Interviewer: A phenylalanine on one of the target's strands lies at the heart of this site. The target is small ribosomal subunit protein bS6 from Alphaproteobacteria: MPNYEHVFICRQDLTSAQAETIAEEFKGTLIDNGGKVFGTEYWGLRSIAYRMNKNRKGHYFMFKSESNSKAVAEMERLMNIHEDIMRFLTIKVKEHADGDSIMMNNKSKDDEERV

The binder is a nanobody, numbered sequentially along its chain, and it starts as: QVQLVESGGGSVQAGGSLRLSCAASGQPLENYNIGWFRQAPGKEREGVAALIPDFDLLYYADSVKGRFTVSLDNAKNTVYLQMNSLKPEDTALYYCAAQEIRLGVRFEPGEFDYWGQGTQVTVSA

This is the structural model for those sequences.
Amino acid sequence: MPNYEHVFICRQDLTSAQAETIAEEFKGTLIDNGGKVFGTEYWGLRSIAYRMNKNRKGHYFMFKSESNSKAVAEMERLMNIHEDIMRFLTIKVKEHADGDSIMMNNKSKDDEERV
Amino acid sequence: QVQLVESGGGSVQAGGSLRLSCAASGQPLENYNIGWFRQAPGKEREGVAALIPDFDLLYYADSVKGRFTVSLDNAKNTVYLQMNSLKPEDTALYYCAAQEIRLGVRFEPGEFDYWGQGTQVTVSA
Repeated sequence: MPNYEHVFICRQDLTSAQAETIAEEFKGTLIDNGGKVFGTEYWGLRSIAYRMNKNRKGHYFMFKSESNSKAVAEMERLMNIHEDIMRFLTIKVKEHADGDSIMMNNKSKDDEERV
Repeated sequence: QVQLVESGGGSVQAGGSLRLSCAASGQPLENYNIGWFRQAPGKEREGVAALIPDFDLLYYADSVKGRFTVSLDNAKNTVYLQMNSLKPEDTALYYCAAQEIRLGVRFEPGEFDYWGQGTQVTVSA
């Protein structure tokens, strides 16, 4: 089965516990449809950097999975209609890296230099 | 409608560097998700690097992490792929691609709407 990284953003007015519950539900959707989840990262309540007239924040989550296309499509379908999901992104990868992603360690420094 | 033109490809020895450019016209690139893809002969097109502005996210394939850097120059409406410590296995036709920002997206070749013509990178041992 292909490997994926899934990133999504929950609306800012949720508590981190509420956002984590949503993340667990989506992981459950992958698993119930035959996927495997290998890791989960919470990237925090972060400003959405896309050029906006309003400052917006969201709870950023990432999980690594090994899933078939039907399981990913079903999770994405549910994310697309979920009132608390602001954005989601699926990246197909060849293999999962060990350890924390770059976003856990130094995610904002390079952006500041390019403004 | 955005139009993309890659440049900067060429031949280099292993250990060398190249900087690819992807110049855009028609629309500002800051309003798109931008990906660099590559395709070696007889292989499937694969994602190399991505700039995802609304997530404030830079993505790199594991095979290029630490060696490749993607950046955007809004004033020139141009995205760059700086490729350092090049290896023979990096030999491929490199493509710049853009997709519309929407609630949910995938970084797969079939999900990108706008493509450049490609620029060849050849790395000799």

How do they meet?

Designer: The binder's CDR3 pairs with the strand carrying that phenylalanine, F88, while CDR2 covers nearby hydrophobic side chains. All structures and effects here are computed by comparing modelled interfaces, not measured.

Interviewer: The first step is L57I in CDR2, where leucine rests against the target's W43 and M103. What is the expected effect?

Designer: It is expected to diminish binding. Isoleucine finds no steady contact, and the salt bridge from binder E46 to target K94 disappears. Branching nearer the backbone probably fits poorly here.

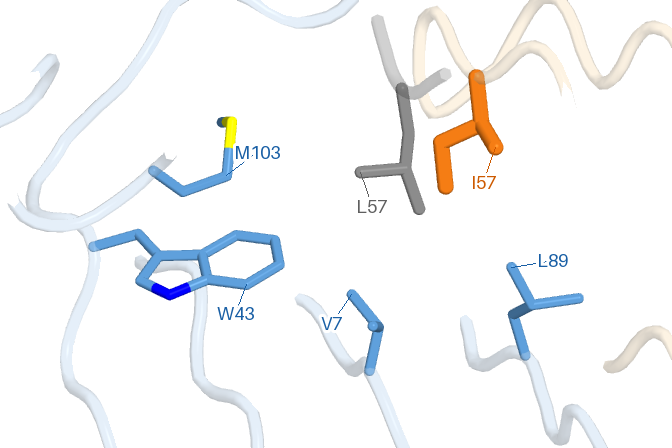
L57I near target W43 and M103, with the old side chain gray, the new one orange and target residues blue. These views use one predicted model apiece and draw its polar contacts as dashes; some don't hold up in repeat predictions, and the text doesn't count them.

Interviewer: In CDR3, R102 only grazes the target's R87. Does R102P improve affinity?

Designer: No, predicted affinity is far poorer, and no reliable pose emerges. Proline restricts the backbone and may distort the loop just before it meets the strand.

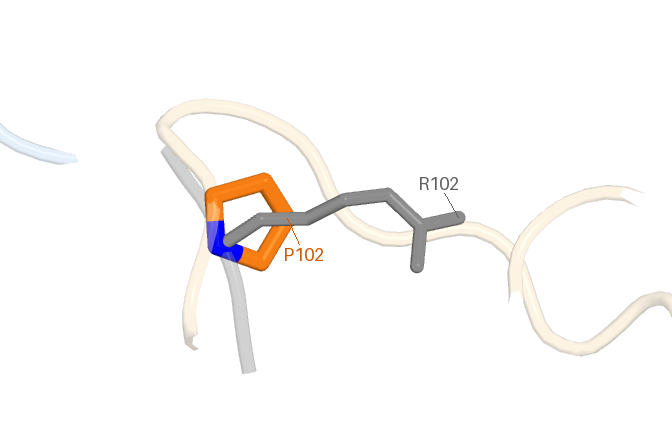
R102P, with no target residue close enough to draw.

Interviewer: Binder L103 lies against target N80 and F88 and pairs with the F88 backbone. Is L103N beneficial?

Designer: It is inconsequential in the prediction. Asparagine touches R87 and F88 and hydrogen-bonds to the F88 backbone. Binder G104 gains a backbone bond to F88 while V105 loses one, so the changes may cancel.

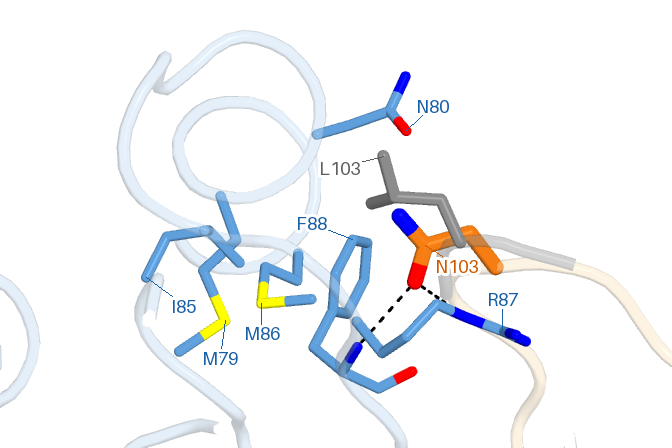
L103N beside target N80, R87 and F88.

Interviewer: N31 in CDR1 hydrogen-bonds to target Y50. With N31V, does the binder hold on differently?

Designer: Not really, the modelled hold is as before. Valine makes no lasting contact, suggesting that the bond contributes little.

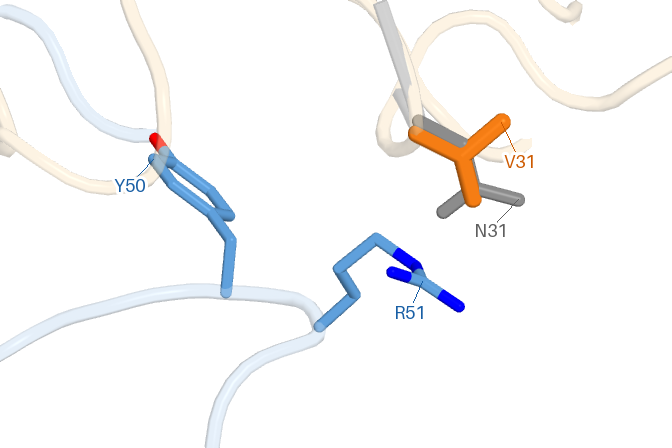
N31V near target Y50 and R51.

Interviewer: D56 in CDR2 brushes the target's A49 and M103. Does binding get worse or better with D56N?

Designer: Better, the prediction says, so this becomes the current lead. Asparagine only skims S47, A49 and Y60. Binder N31 gains a hydrogen bond to target R51 and binder D54 meets target M52, though binder P53 leaves Y50. Removing a negative charge may help the loop settle.

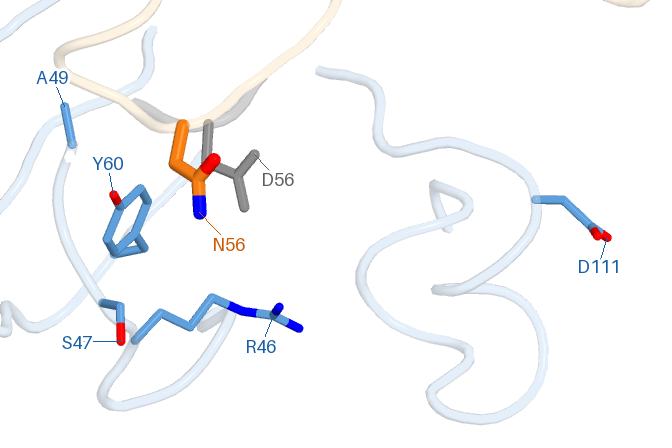
D56N near target S47, A49 and Y60.

Interviewer: Binder L57 still contacts target W43 and M103. What should we expect from L57K?

Designer: Greatly diminished binding is expected. Lysine has no stable partner, and binder F55 loses its backbone hydrogen bond to target Y60. Both replacements suggest that leucine's particular hydrophobic shape supports CDR2.

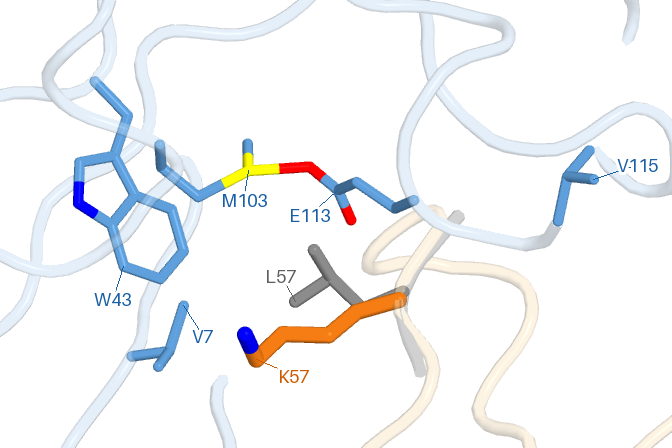
L57K near target W43, M103 and V115.

Interviewer: Does L103K, replacing the leucine against target N80 and F88, give better affinity than the current lead?

Designer: Yes, computed affinity is better, and the mutation is kept. Lysine preserves the F88 pairing, lies along N80, I85, M86 and F88, and hydrogen-bonds to the backbone of M79, N80, H82 and I85. Carbonyls left exposed at the end of a helix suit a positive amino group, which lysine can probably deliver where leucine and the shorter asparagine cannot.

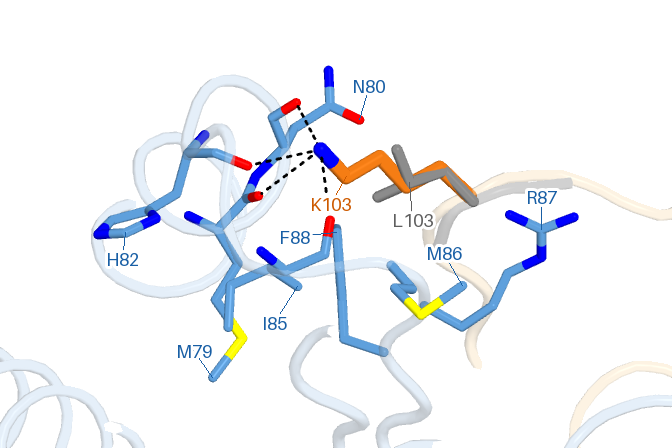
L103K among target M79, N80, H82, I85 and F88.

Interviewer: F107 in CDR3 pairs with the backbone of target T90 and leans on I91. Is F107H beneficial?

Designer: No, it is predicted to be highly detrimental. Histidine makes no steady contact, the pose shifts, and binder F55 comes away from target V7 and F88. A more polar ring seems a poor partner for I91.

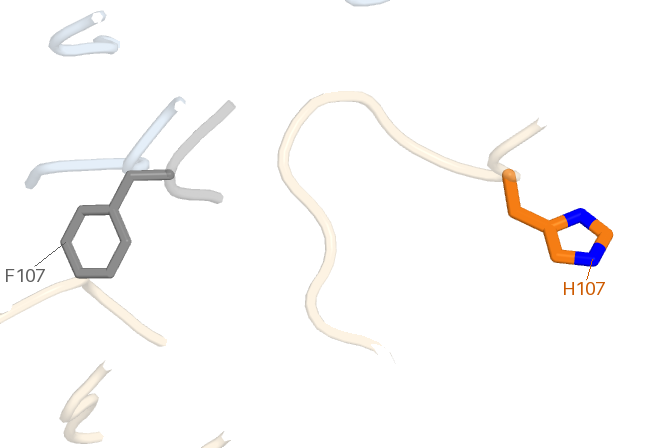
F107H, with the old binder laid onto the new pose and no target residue close enough to draw.

Interviewer: And with F107S at that same contact with T90 and I91, does the hold change?

Designer: Yes, the modelled binder loses much of its hold. Serine keeps the T90 backbone bond but loses the I91 packing, so strand pairing alone appears insufficient.

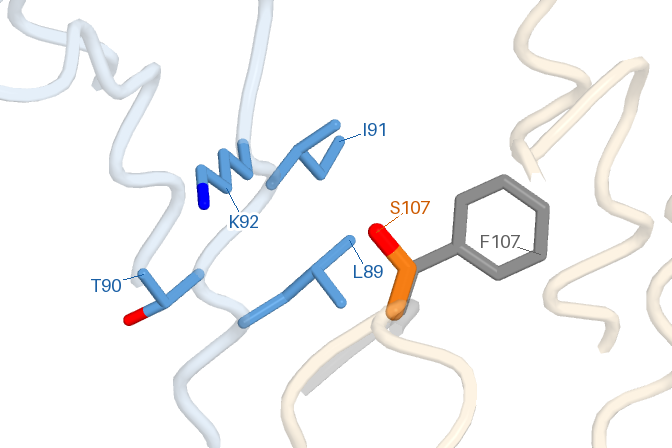
F107S beside target T90 and I91.

Interviewer: G104 in CDR3 sits lightly against target F88. Is binding worse or better with G104Y?

Designer: Much worse, by prediction. Tyrosine does pack against F88, but binder P53 and N56 lose contacts with target Y50 and A49. The loop may need glycine's small size or backbone freedom.

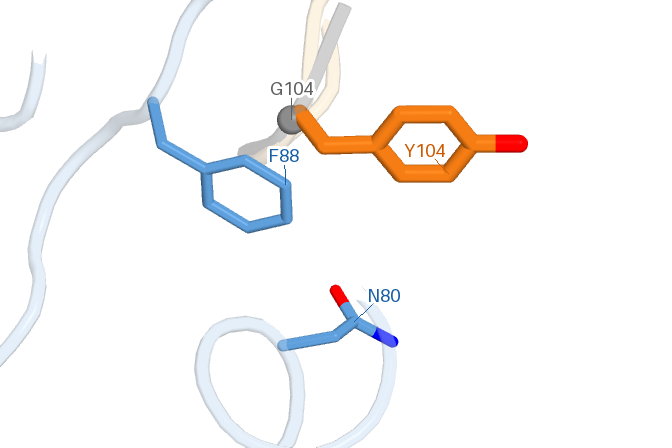
G104Y beside target N80 and F88.

Interviewer: I52 in CDR2 rests on target L89. What is the expected effect of I52F?

Designer: It is expected to enhance binding, and it joins the current lead. Phenylalanine also rests on L89, perhaps filling the space more completely. The same P53 and N56 contacts vanish as with G104Y, so their loss alone explains neither result.

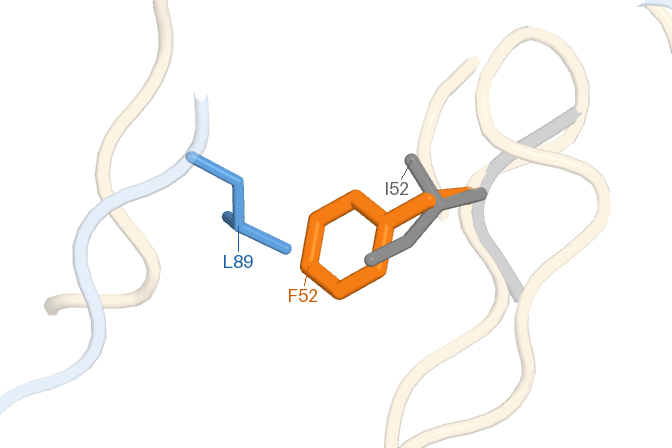
I52F against target L89.

Interviewer: Does R102L raise affinity, where the binder's arginine just grazes target R87?

Designer: No, predicted affinity is about equal, and the current lead stays. Leucine is just as marginal a contact, supporting the idea that proline's trouble lies in the backbone.

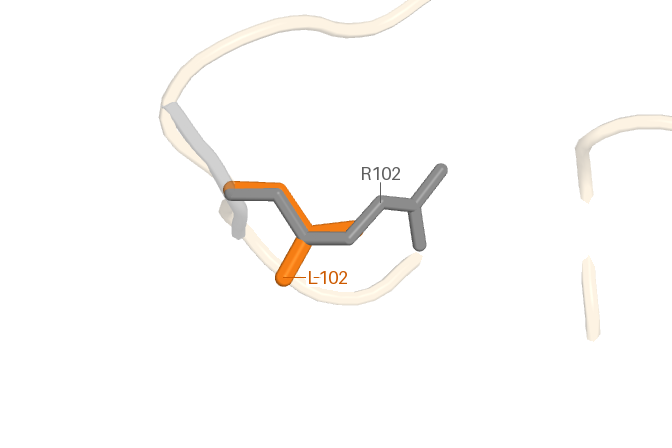
R102L, with no target residue close enough to draw.

Interviewer: E100 in CDR3 has no steady target contact. Can E100P be regarded as beneficial?

Designer: No, it is computed to be inconsequential. Proline stays clear of the target too, and this part of the loop apparently tolerates its rigidity.

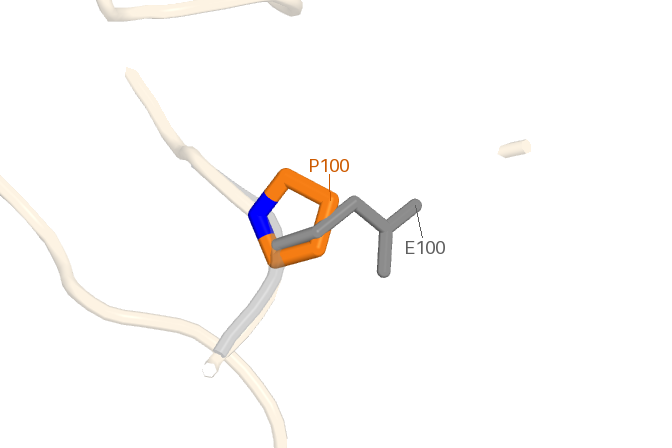
E100P, with no target residue close enough to draw.

Interviewer: P53 in CDR2 now only skims target I48, A49 and Y50. Does P53A alter the hold?

Designer: Not really, the predicted hold is unchanged. Alanine brushes I48, and binder L57 picks up contact with target M103. The proline ring seems dispensable.

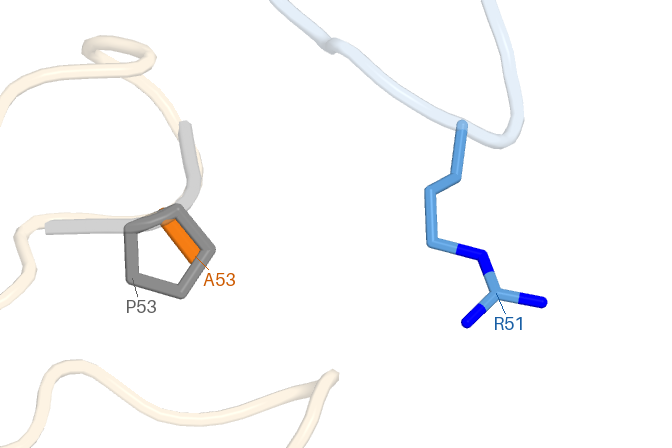
P53A near target R51.

Interviewer: E111 in CDR3 has no regular partner on the target. Worse or better with E111A?

Designer: Most likely neither, going by the model. Alanine has no partner either, so this charge probably matters little.

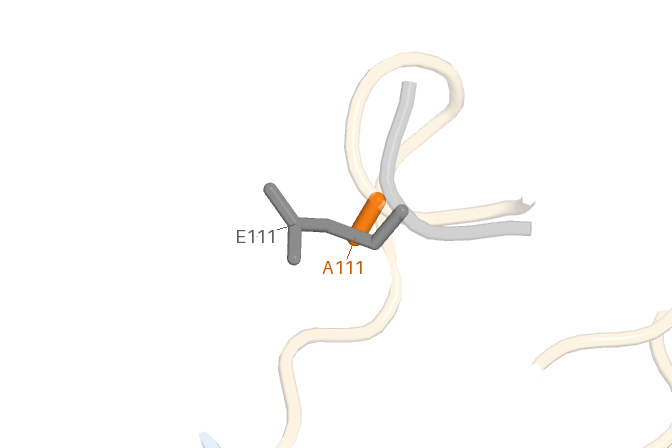
E111A, with no target residue close enough to draw.

Interviewer: Y59 in CDR2 lies on target I91. What is expected of Y59F?

Designer: No real effect on binding is expected. Phenylalanine keeps that contact, implying that the ring matters more than the hydroxyl.

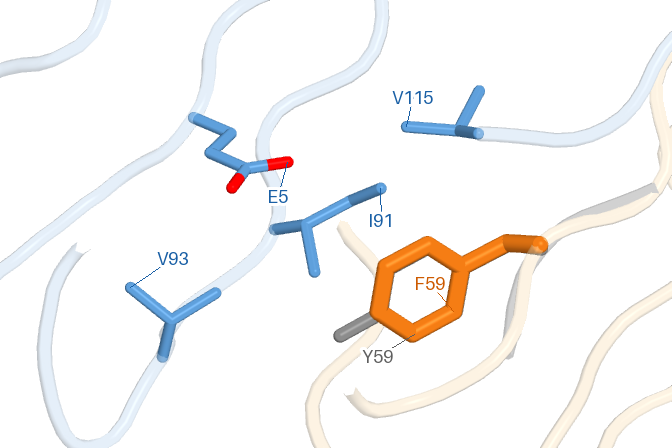
Y59F near target I91 and V93.

Interviewer: R106 in CDR3 forms a salt bridge with target E76. Does R106W give better affinity?

Designer: No, modelled affinity is about equal, so arginine stays. Tryptophan spreads over Y4, V72, E76 and T90 and hydrogen-bonds to E76, plausibly making up for the lost charge pair.

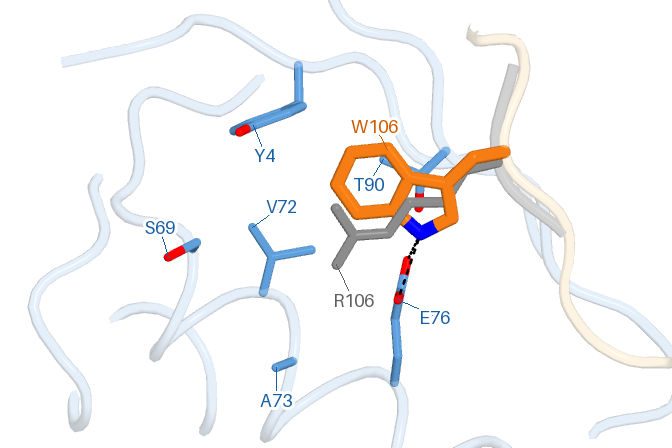
R106W among target Y4, V72, E76 and T90.

Interviewer: Which design is best overall?

Designer: The one carrying D56N, L103K and I52F. It has a confidently modelled interface and is predicted to bind far better than the start: QVQLVESGGGSVQAGGSLRLSCAASGQPLENYNIGWFRQAPGKEREGVAALFPDFNLLYYADSVKGRFTVSLDNAKNTVYLQMNSLKPEDTALYYCAAQEIRKGVRFEPGEFDYWGQGTQVTVSA

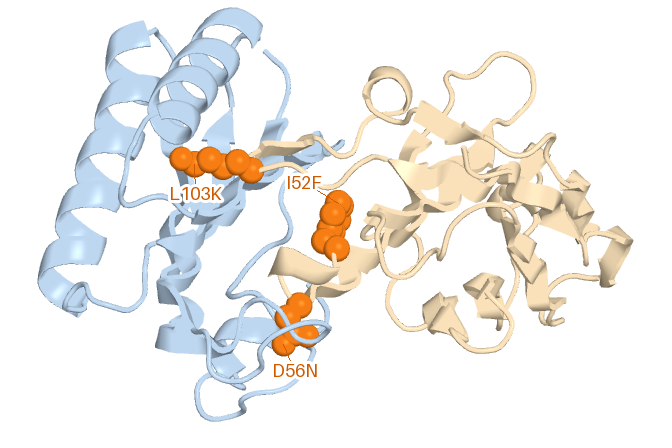
The final complex, with the target pale blue, the binder pale orange and the side chains that differ from the start as orange spheres.

Interviewer: So what does this target want from a binder?

Designer: The predictions favor a CDR3 that pairs with the target's F88 and T90 backbone through binder positions 103, 105 and 107. They favor lysine at 103 for the carbonyls at the helix end, glycine at 104, and phenylalanine at 107 against target I91. At 106, arginine or tryptophan can serve target E76.

In CDR2, they favor phenylalanine at 52 on target L89, neutral asparagine at 56, and leucine at 57, which ends up against target V115. Either aromatic tried at 59 suits I91. Binder F55 covers target V7, I9, F88 and L89, and binder D54 forms a salt bridge with R87, though neither is varied.

They argue against proline at 102, tyrosine's bulk at 104, polar replacements at 107, and isoleucine or lysine at 57.